The target's only cysteine sits in a loop just ahead of a helix rich in hydrophobic side chains, and it marks the site examined here. The target is a bacterial protein containing a methylated-DNA-[protein]-cysteine S-methyltransferase DNA binding domain, and the binder is a nanobody. Nothing here is measured: structures and effects on binding are all computed predictions.

Target sequence: MREKKSWRDKLADDKGLPKVERITEKMSKRWGKGTVVIPAPREVNELMRKVPRGKLVTINEIRKTLARRHGATIGCPITTGIFAWISAGAAAEDESEGIKRFTPYWRTLKSGGELNPKYPGGVEGQKVRLESEGHTVITKGKRFFVNNYEKDLVNL

Starting nanobody, the first lead: QVQLVESVGGLVQPGDSLRLSCAASGPLELFTLVAWFRQVPGKEREFVSHILRFGFTRYADSVEGRFTISRDSAKRTVYLQMNTLAPEDTAAYYCAAVEFSDGDLEVPESYYSWGQGTLVTVSS

Numbering runs sequentially along each chain and follows no antibody scheme. Every swap is made in the nanobody, on the current lead.

## Mutant G103F

Here G103F is predicted to lower binding. Gly103 in CDR3 only grazes the target's Lys110, and with phenylalanine the mutant has no reliable docked structure. The loop may need glycine's flexibility or lack room for a ring.

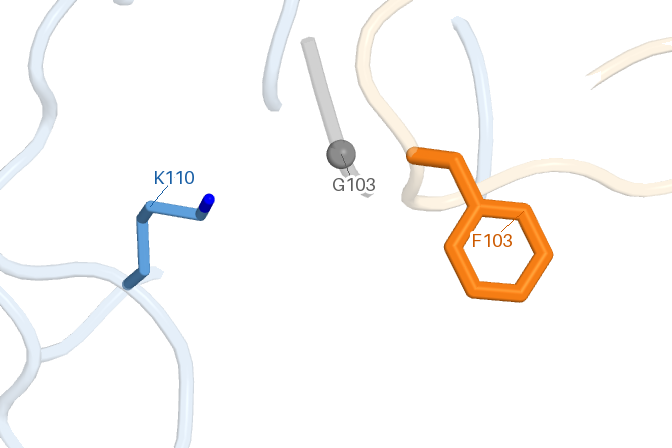
G103F near the target's Lys110, with the old side chain gray, the new one orange and target residues blue. Here and below, any dashes link polar atoms that lie close in one sampled model; some don't hold up in repeat predictions, and the text doesn't count them.

## Mutant F31R

For F31R, the predicted call is worse. Phe31 in CDR1 rests against the target's Trp31, Val36, Ile38 and Cys76, whereas the arginine mutant cannot be placed with confidence. Burying a charge in this nonpolar patch is probably costly.

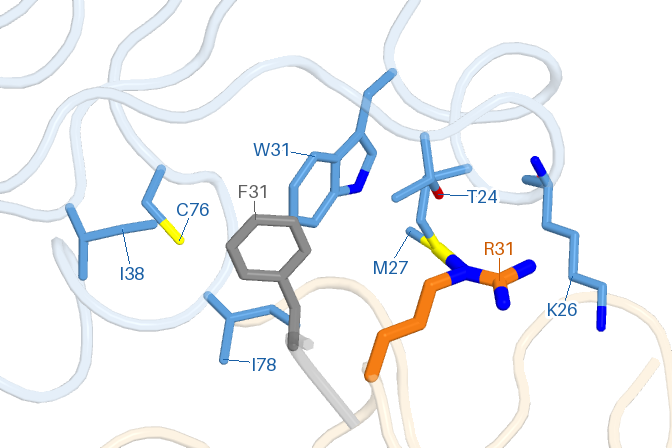
F31R with target residues including Trp31, Ile38 and Cys76.

## Mutant S101V

When it comes to S101V, modelled binding gets worse. Ser101 in CDR3 brushes the target's Pro77 and Ile78, and valine leaves the docking uncertain. Such light contacts explain little, though the lost hydroxyl may matter.

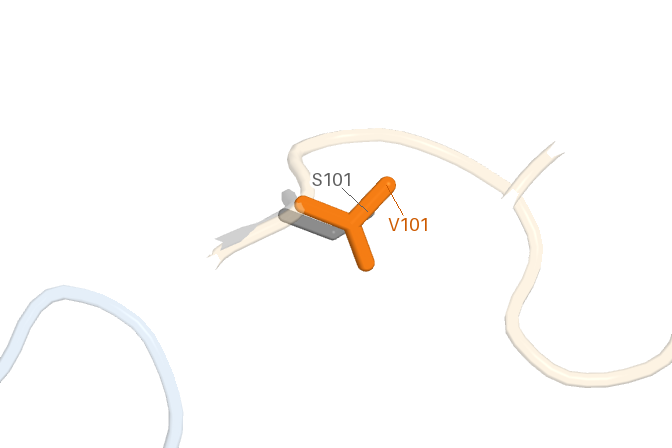
S101V laid onto the lead's pose, with no target residue close enough to draw.

## Mutant F54V/L105K

Here F54V/L105K weakens predicted binding. Phe54 in CDR2 lies against the target's Leu17 and Ile38, and Leu105 in CDR3 against its Ile82. The mutant finds no convincing pose. One swap shrinks a hydrophobic contact and the other puts a charge into one, so either could be responsible.

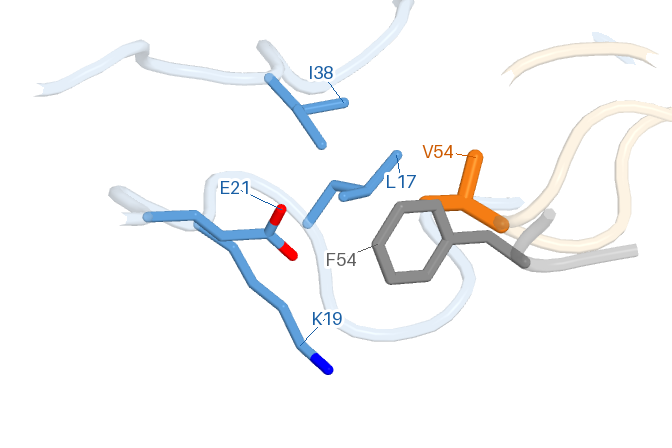
F54V with the target's Leu17, Lys19, Glu21 and Ile38.

## Mutant F54L/S101D

F54L/S101D is computed to bind less well, and its placement is unresolved. Leucine keeps position 54 nonpolar but lacks the flat ring that meets the target's Leu17 and Ile38. Aspartate brings a charge near the target's Pro77 and Ile78. The two effects cannot be separated.

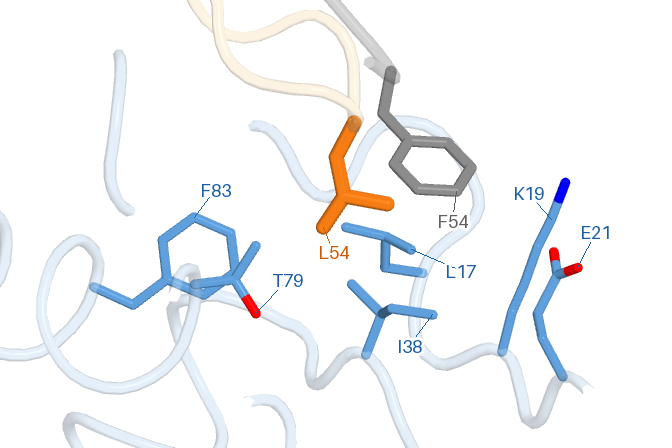
F54L laid onto the lead's pose, with target residues including Leu17, Ile38 and Phe83.

## Mutant F100V

With F100V, expected binding gets worse. Phe100 in CDR3 presses against the target's Trp31 and Pro77, and the valine mutant has no dependable pose. Valine is short and branches next to the backbone, so it may not reach this surface.

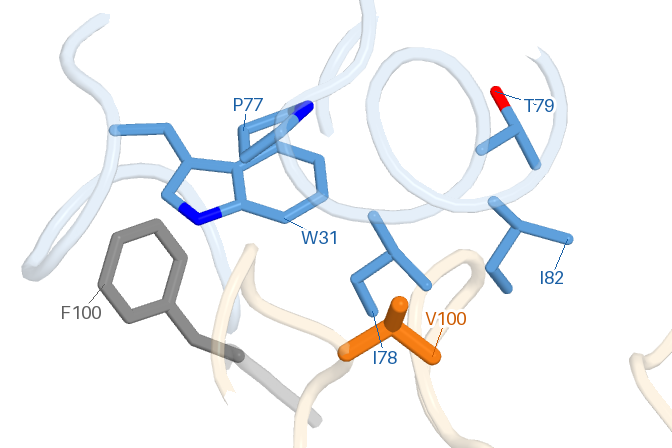
F100V laid onto the lead's pose, with target residues including Trp31, Pro77 and Ile78.

## Mutant L52Q/F54L

Here L52Q/F54L lowers modelled binding and leaves the complex ill defined. Leu52 in CDR2 sits against the target's Thr79, and glutamine makes that position polar, while position 54 again loses its ring. Every mutant lacking Phe54 so far fares worse, but each carries a second swap, so the case for the ring is indirect.

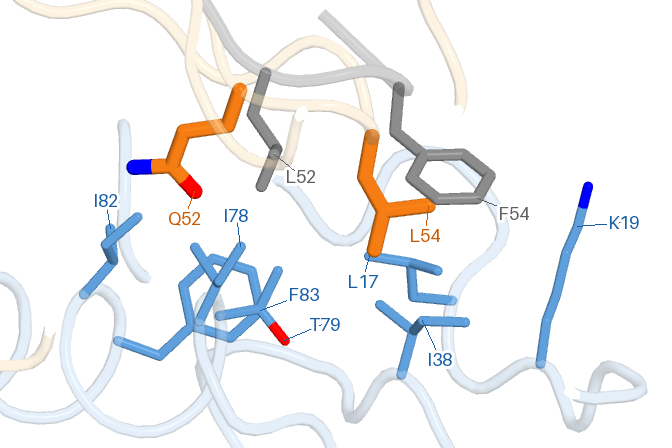
L52Q/F54L laid onto the lead's pose, with target residues including Leu17, Ile38 and Thr79.

## Mutant G55E/D102T

The prediction for G55E/D102T is weaker binding, with no trustworthy pose. Gly55 in CDR2 just reaches the target's Lys15, and Asp102 in CDR3 skims its Lys110 and Ser111. These contacts are too faint to explain the result, although either swap could alter a loop's shape.

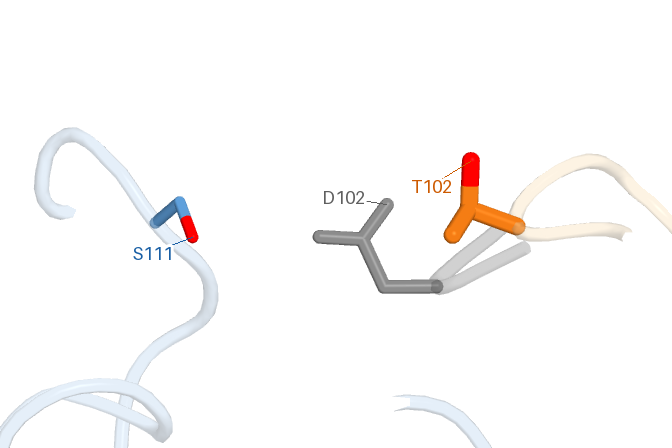
D102T beside the target's Ser111.

## Mutant S101D/L105F

As for S101D/L105F, computed binding declines, and the nanobody is not confidently placed. Aspartate again approaches the target's nonpolar Pro77 and Ile78, while a rigid ring replaces the leucine lying on its Ile82. Charge, crowding or both could be at work.

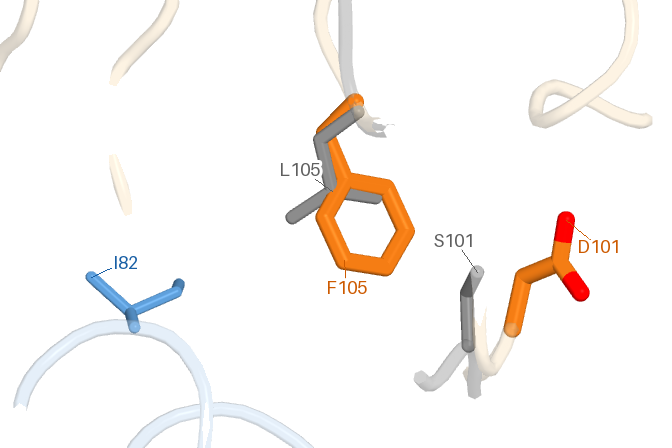
S101D/L105F laid onto the lead's pose, with the target's Ile82.

## Mutant R53H

Here R53H keeps predicted binding about steady. Neither arginine nor histidine at this CDR2 position holds a stable target contact. Elsewhere, the binder's Glu64 gains a salt bridge to the target's Lys10, while its Phe31 leaves the target's Cys76 and its Glu99 loses a salt bridge to the target's Arg30. These shifts may roughly cancel, and the swap is not kept.

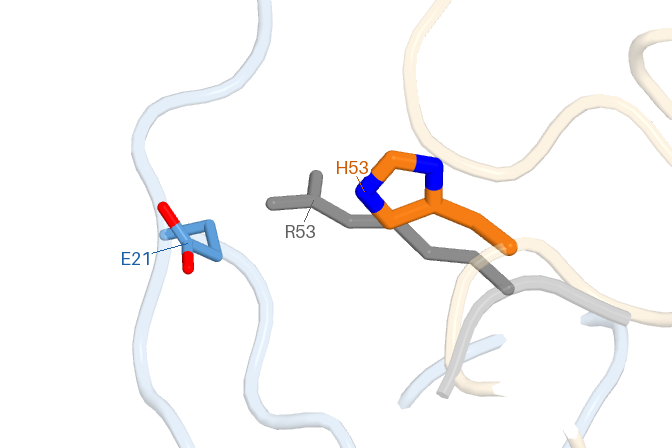
R53H near the target's Glu21.

## Mutant G55S/D104L

G55S/D104L draws a worse prediction, without a settled pose. Gly55 and CDR3's Asp104 make only glancing contact with the target's Lys15 and Lys118, respectively. Losing a flexible glycine, or an acid near a lysine, might matter, but the contacts do not decide the question. The starting nanobody remains the current lead.

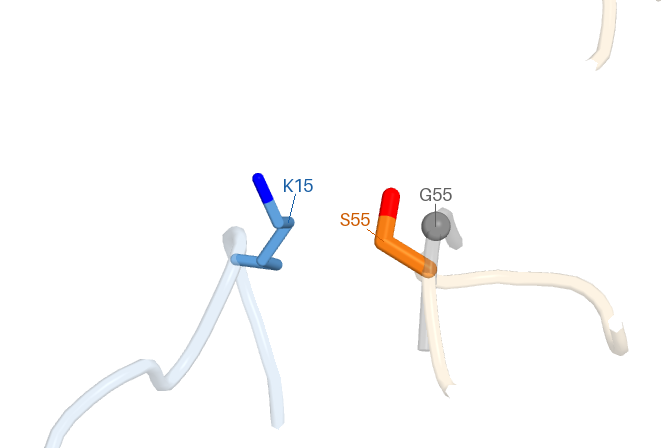
G55S beside the target's Lys15.

## Mutant R58W

When it comes to R58W, predicted binding gets far better. Arg58 in CDR2 lies against the target's Trp85 but holds its positive charge close to the target's Lys118. Tryptophan keeps the Trp85 contact and adds Trp7, Lys10 and Ile86, all on target helices. The gain probably comes from removing the repulsion and covering a largely nonpolar surface with a broad ring.

The rest of the interface adjusts. The binder's Thr32 now meets the target's Ile78, Leu52 reaches Phe83, and Arg53 forms a salt bridge with Glu21. In CDR1, Glu29, Leu30 and Phe31 lose their packing against the target's Met27, Glu21 and Trp31, respectively. This mutant becomes the current lead.

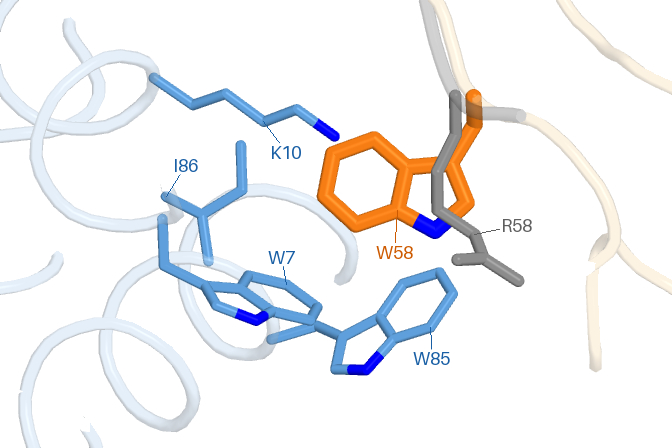
R58W with the target's Trp7, Lys10, Trp85 and Ile86.

## Mutant Y112K

Here Y112K sharply lowers predicted binding. Tyr112 in CDR3 hydrogen-bonds to the target's Arg30, and the lysine mutant yields no credible complex. The swap likely trades that bond for repulsion between two positive charges.

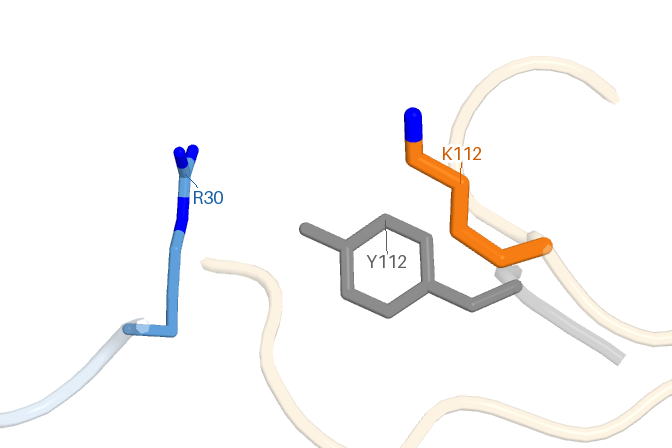
Y112K beside the target's Arg30.

## Mutant S101T

For S101T, the modelled call is better. In the current lead, Ser101 only brushes the target's Trp31, Pro77 and Ile78, whereas threonine packs against Ile78. The binder's Trp58 also shifts, gaining the target's Ile82 and leaving Trp7 and Lys10.

Threonine adds a methyl group while keeping the hydroxyl. Valine has a similar shape but no hydroxyl, so both features may count, although valine was tried before R58W was present. The current lead is now R58W/S101T.

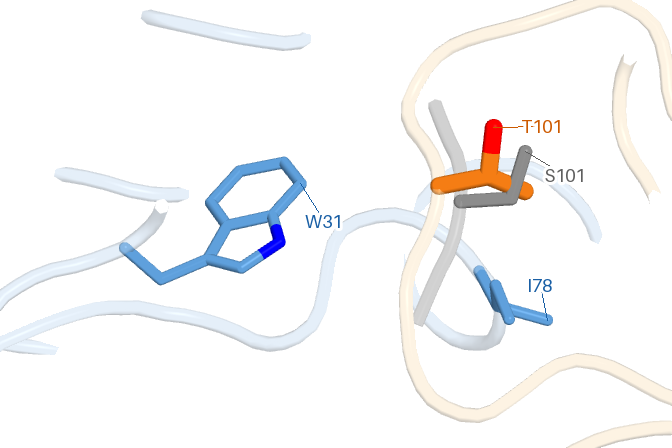
S101T with the target's Trp31 and Ile78.

## Mutant L52R/E99I

With L52R/E99I, computed binding gets far worse and no firm pose emerges. Leu52 lies on the target's Thr79 and Phe83, an unpromising place for arginine's charge. Glu99 in CDR3 rests on the target's Met27 and forms a salt bridge with its Lys26, which isoleucine cannot do. Either swap might account for the drop.

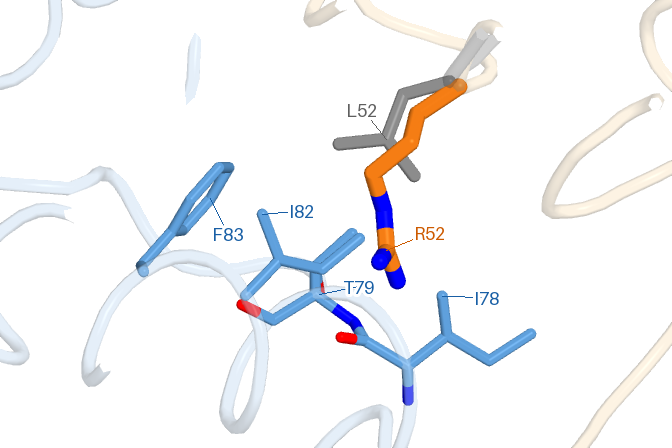
L52R laid onto the lead's pose, with the target's Ile78, Thr79, Ile82 and Phe83.

## Mutant T32V

Here T32V is expected to reduce binding greatly. Thr32 in CDR1 sits against the target's Ile78, yet the similarly shaped valine leaves the docking in doubt. That contact does not explain the loss; the hydroxyl may help hold the loop in shape.

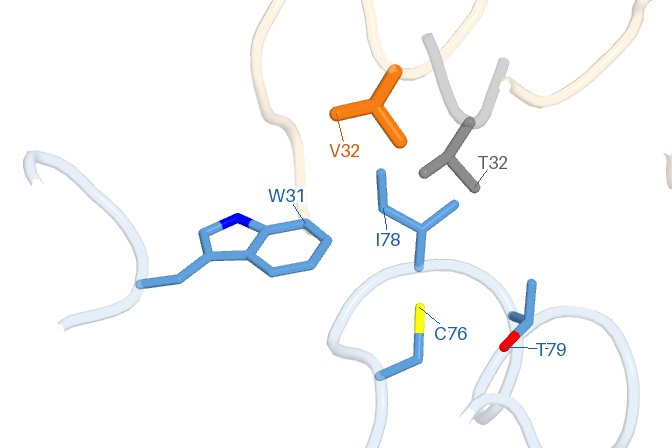
T32V with the target's Trp31, Cys76, Ile78 and Thr79.

## Mutant L52M

L52M is predicted to be far worse, with no reliable placement. Methionine is nonpolar like the leucine it replaces against the target's Thr79 and Phe83, but it is longer, unbranched and more flexible. Taken with the glutamine and arginine mutants, this suggests that leucine's shape matters as well as its hydrophobicity.

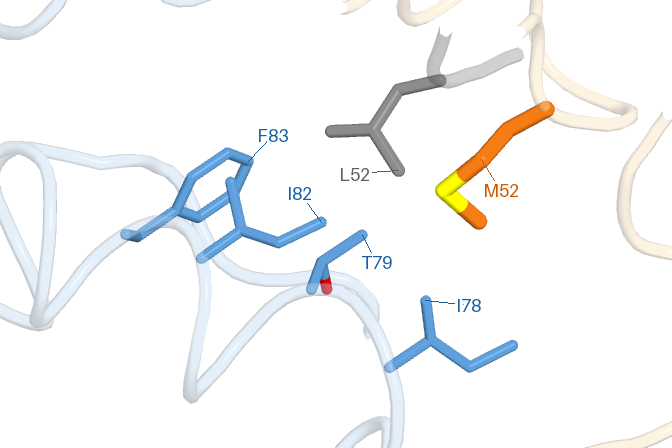
L52M with the target's Ile78, Thr79, Ile82 and Phe83.

## Mutant F100L/E106D

As for F100L/E106D, modelled binding gets far better. In the current lead, Phe100 contacts the target's Met27, Trp31, Val36 and Cys76; leucine keeps only Met27 and Trp31. Nearby in CDR3, Asp106 preserves Glu106's salt bridge to the target's Lys118 but no longer packs against it.

Elsewhere, the binder's Glu99 gains a hydrogen bond to the target's Thr24, and Asp104 a salt bridge to its Lys110. The binder's Phe56 leaves the target's Pro41, and Trp58 leaves Ile82 and Ile86. The smaller side chains may let CDR3 settle into better polar pairings, with leucine retaining a reach that valine lacks, but neither swap can be credited alone. Both are kept.

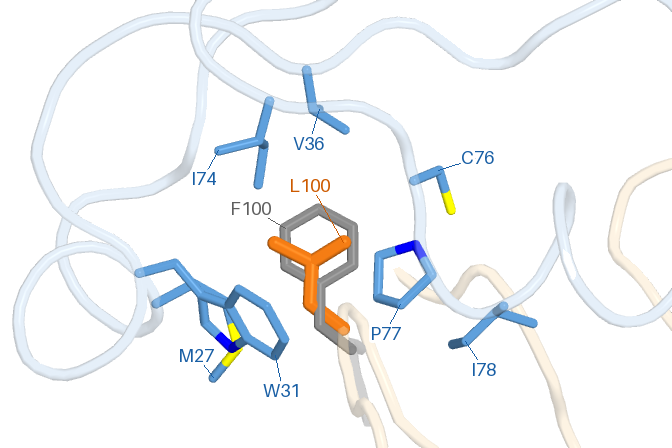
F100L with target residues including Met27, Trp31, Val36 and Cys76.

## What the target asks of a binder

The best design overall is R58W/F100L/S101T/E106D, which has a confidently modelled interface and is predicted to bind far better than the starting nanobody.

Final sequence: QVQLVESVGGLVQPGDSLRLSCAASGPLELFTLVAWFRQVPGKEREFVSHILRFGFTWYADSVEGRFTISRDSAKRTVYLQMNTLAPEDTAAYYCAAVELTDGDLDVPESYYSWGQGTLVTVSS

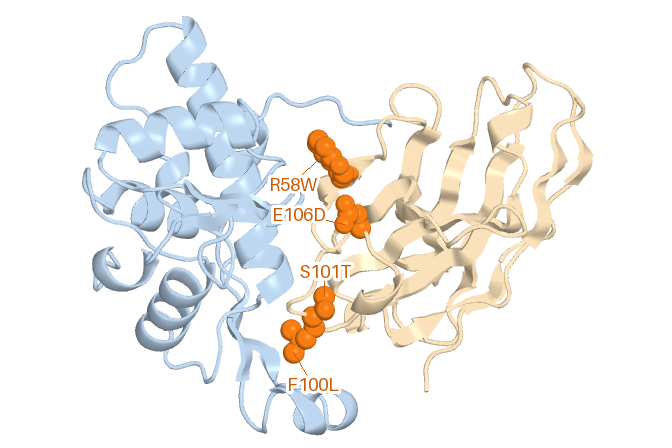
The whole final complex, with the target pale blue, the binder pale orange and the side chains that differ from the start as orange spheres.

The predictions favor closely fitted, largely nonpolar cover for the target's helix from Ile78 to Ile86. The binder's Thr32, Leu33, Thr101 and Leu105 gather around Ile78, while Leu52 covers Thr79, Ile82 and Phe83. CDR2 supplies the rings: Phe54 against the target's Leu17 and Ile38, Phe56 against Phe83 and Ile86, and Trp58 against Trp7 and Trp85. The binder's Leu100 covers a neighboring patch at the target's Met27 and Trp31.

Around this core, the predictions favor complementary polar groups. The binder's Asp102, Asp104 and Asp106 pair with the target's Arg30, Lys110 and Lys118, respectively. Its Arg53 pairs with the target's Glu21, and Glu99 and Tyr112 hydrogen-bond to the target's Thr24 and Arg30.

They disfavor positive charge at binder positions 31, 58 and 112, bulk at Gly103, and valine at 32, 100 or 101. Even conservative swaps call for care, since the models prefer leucine to methionine at 52 and a small side chain bearing a hydroxyl at both 32 and 101.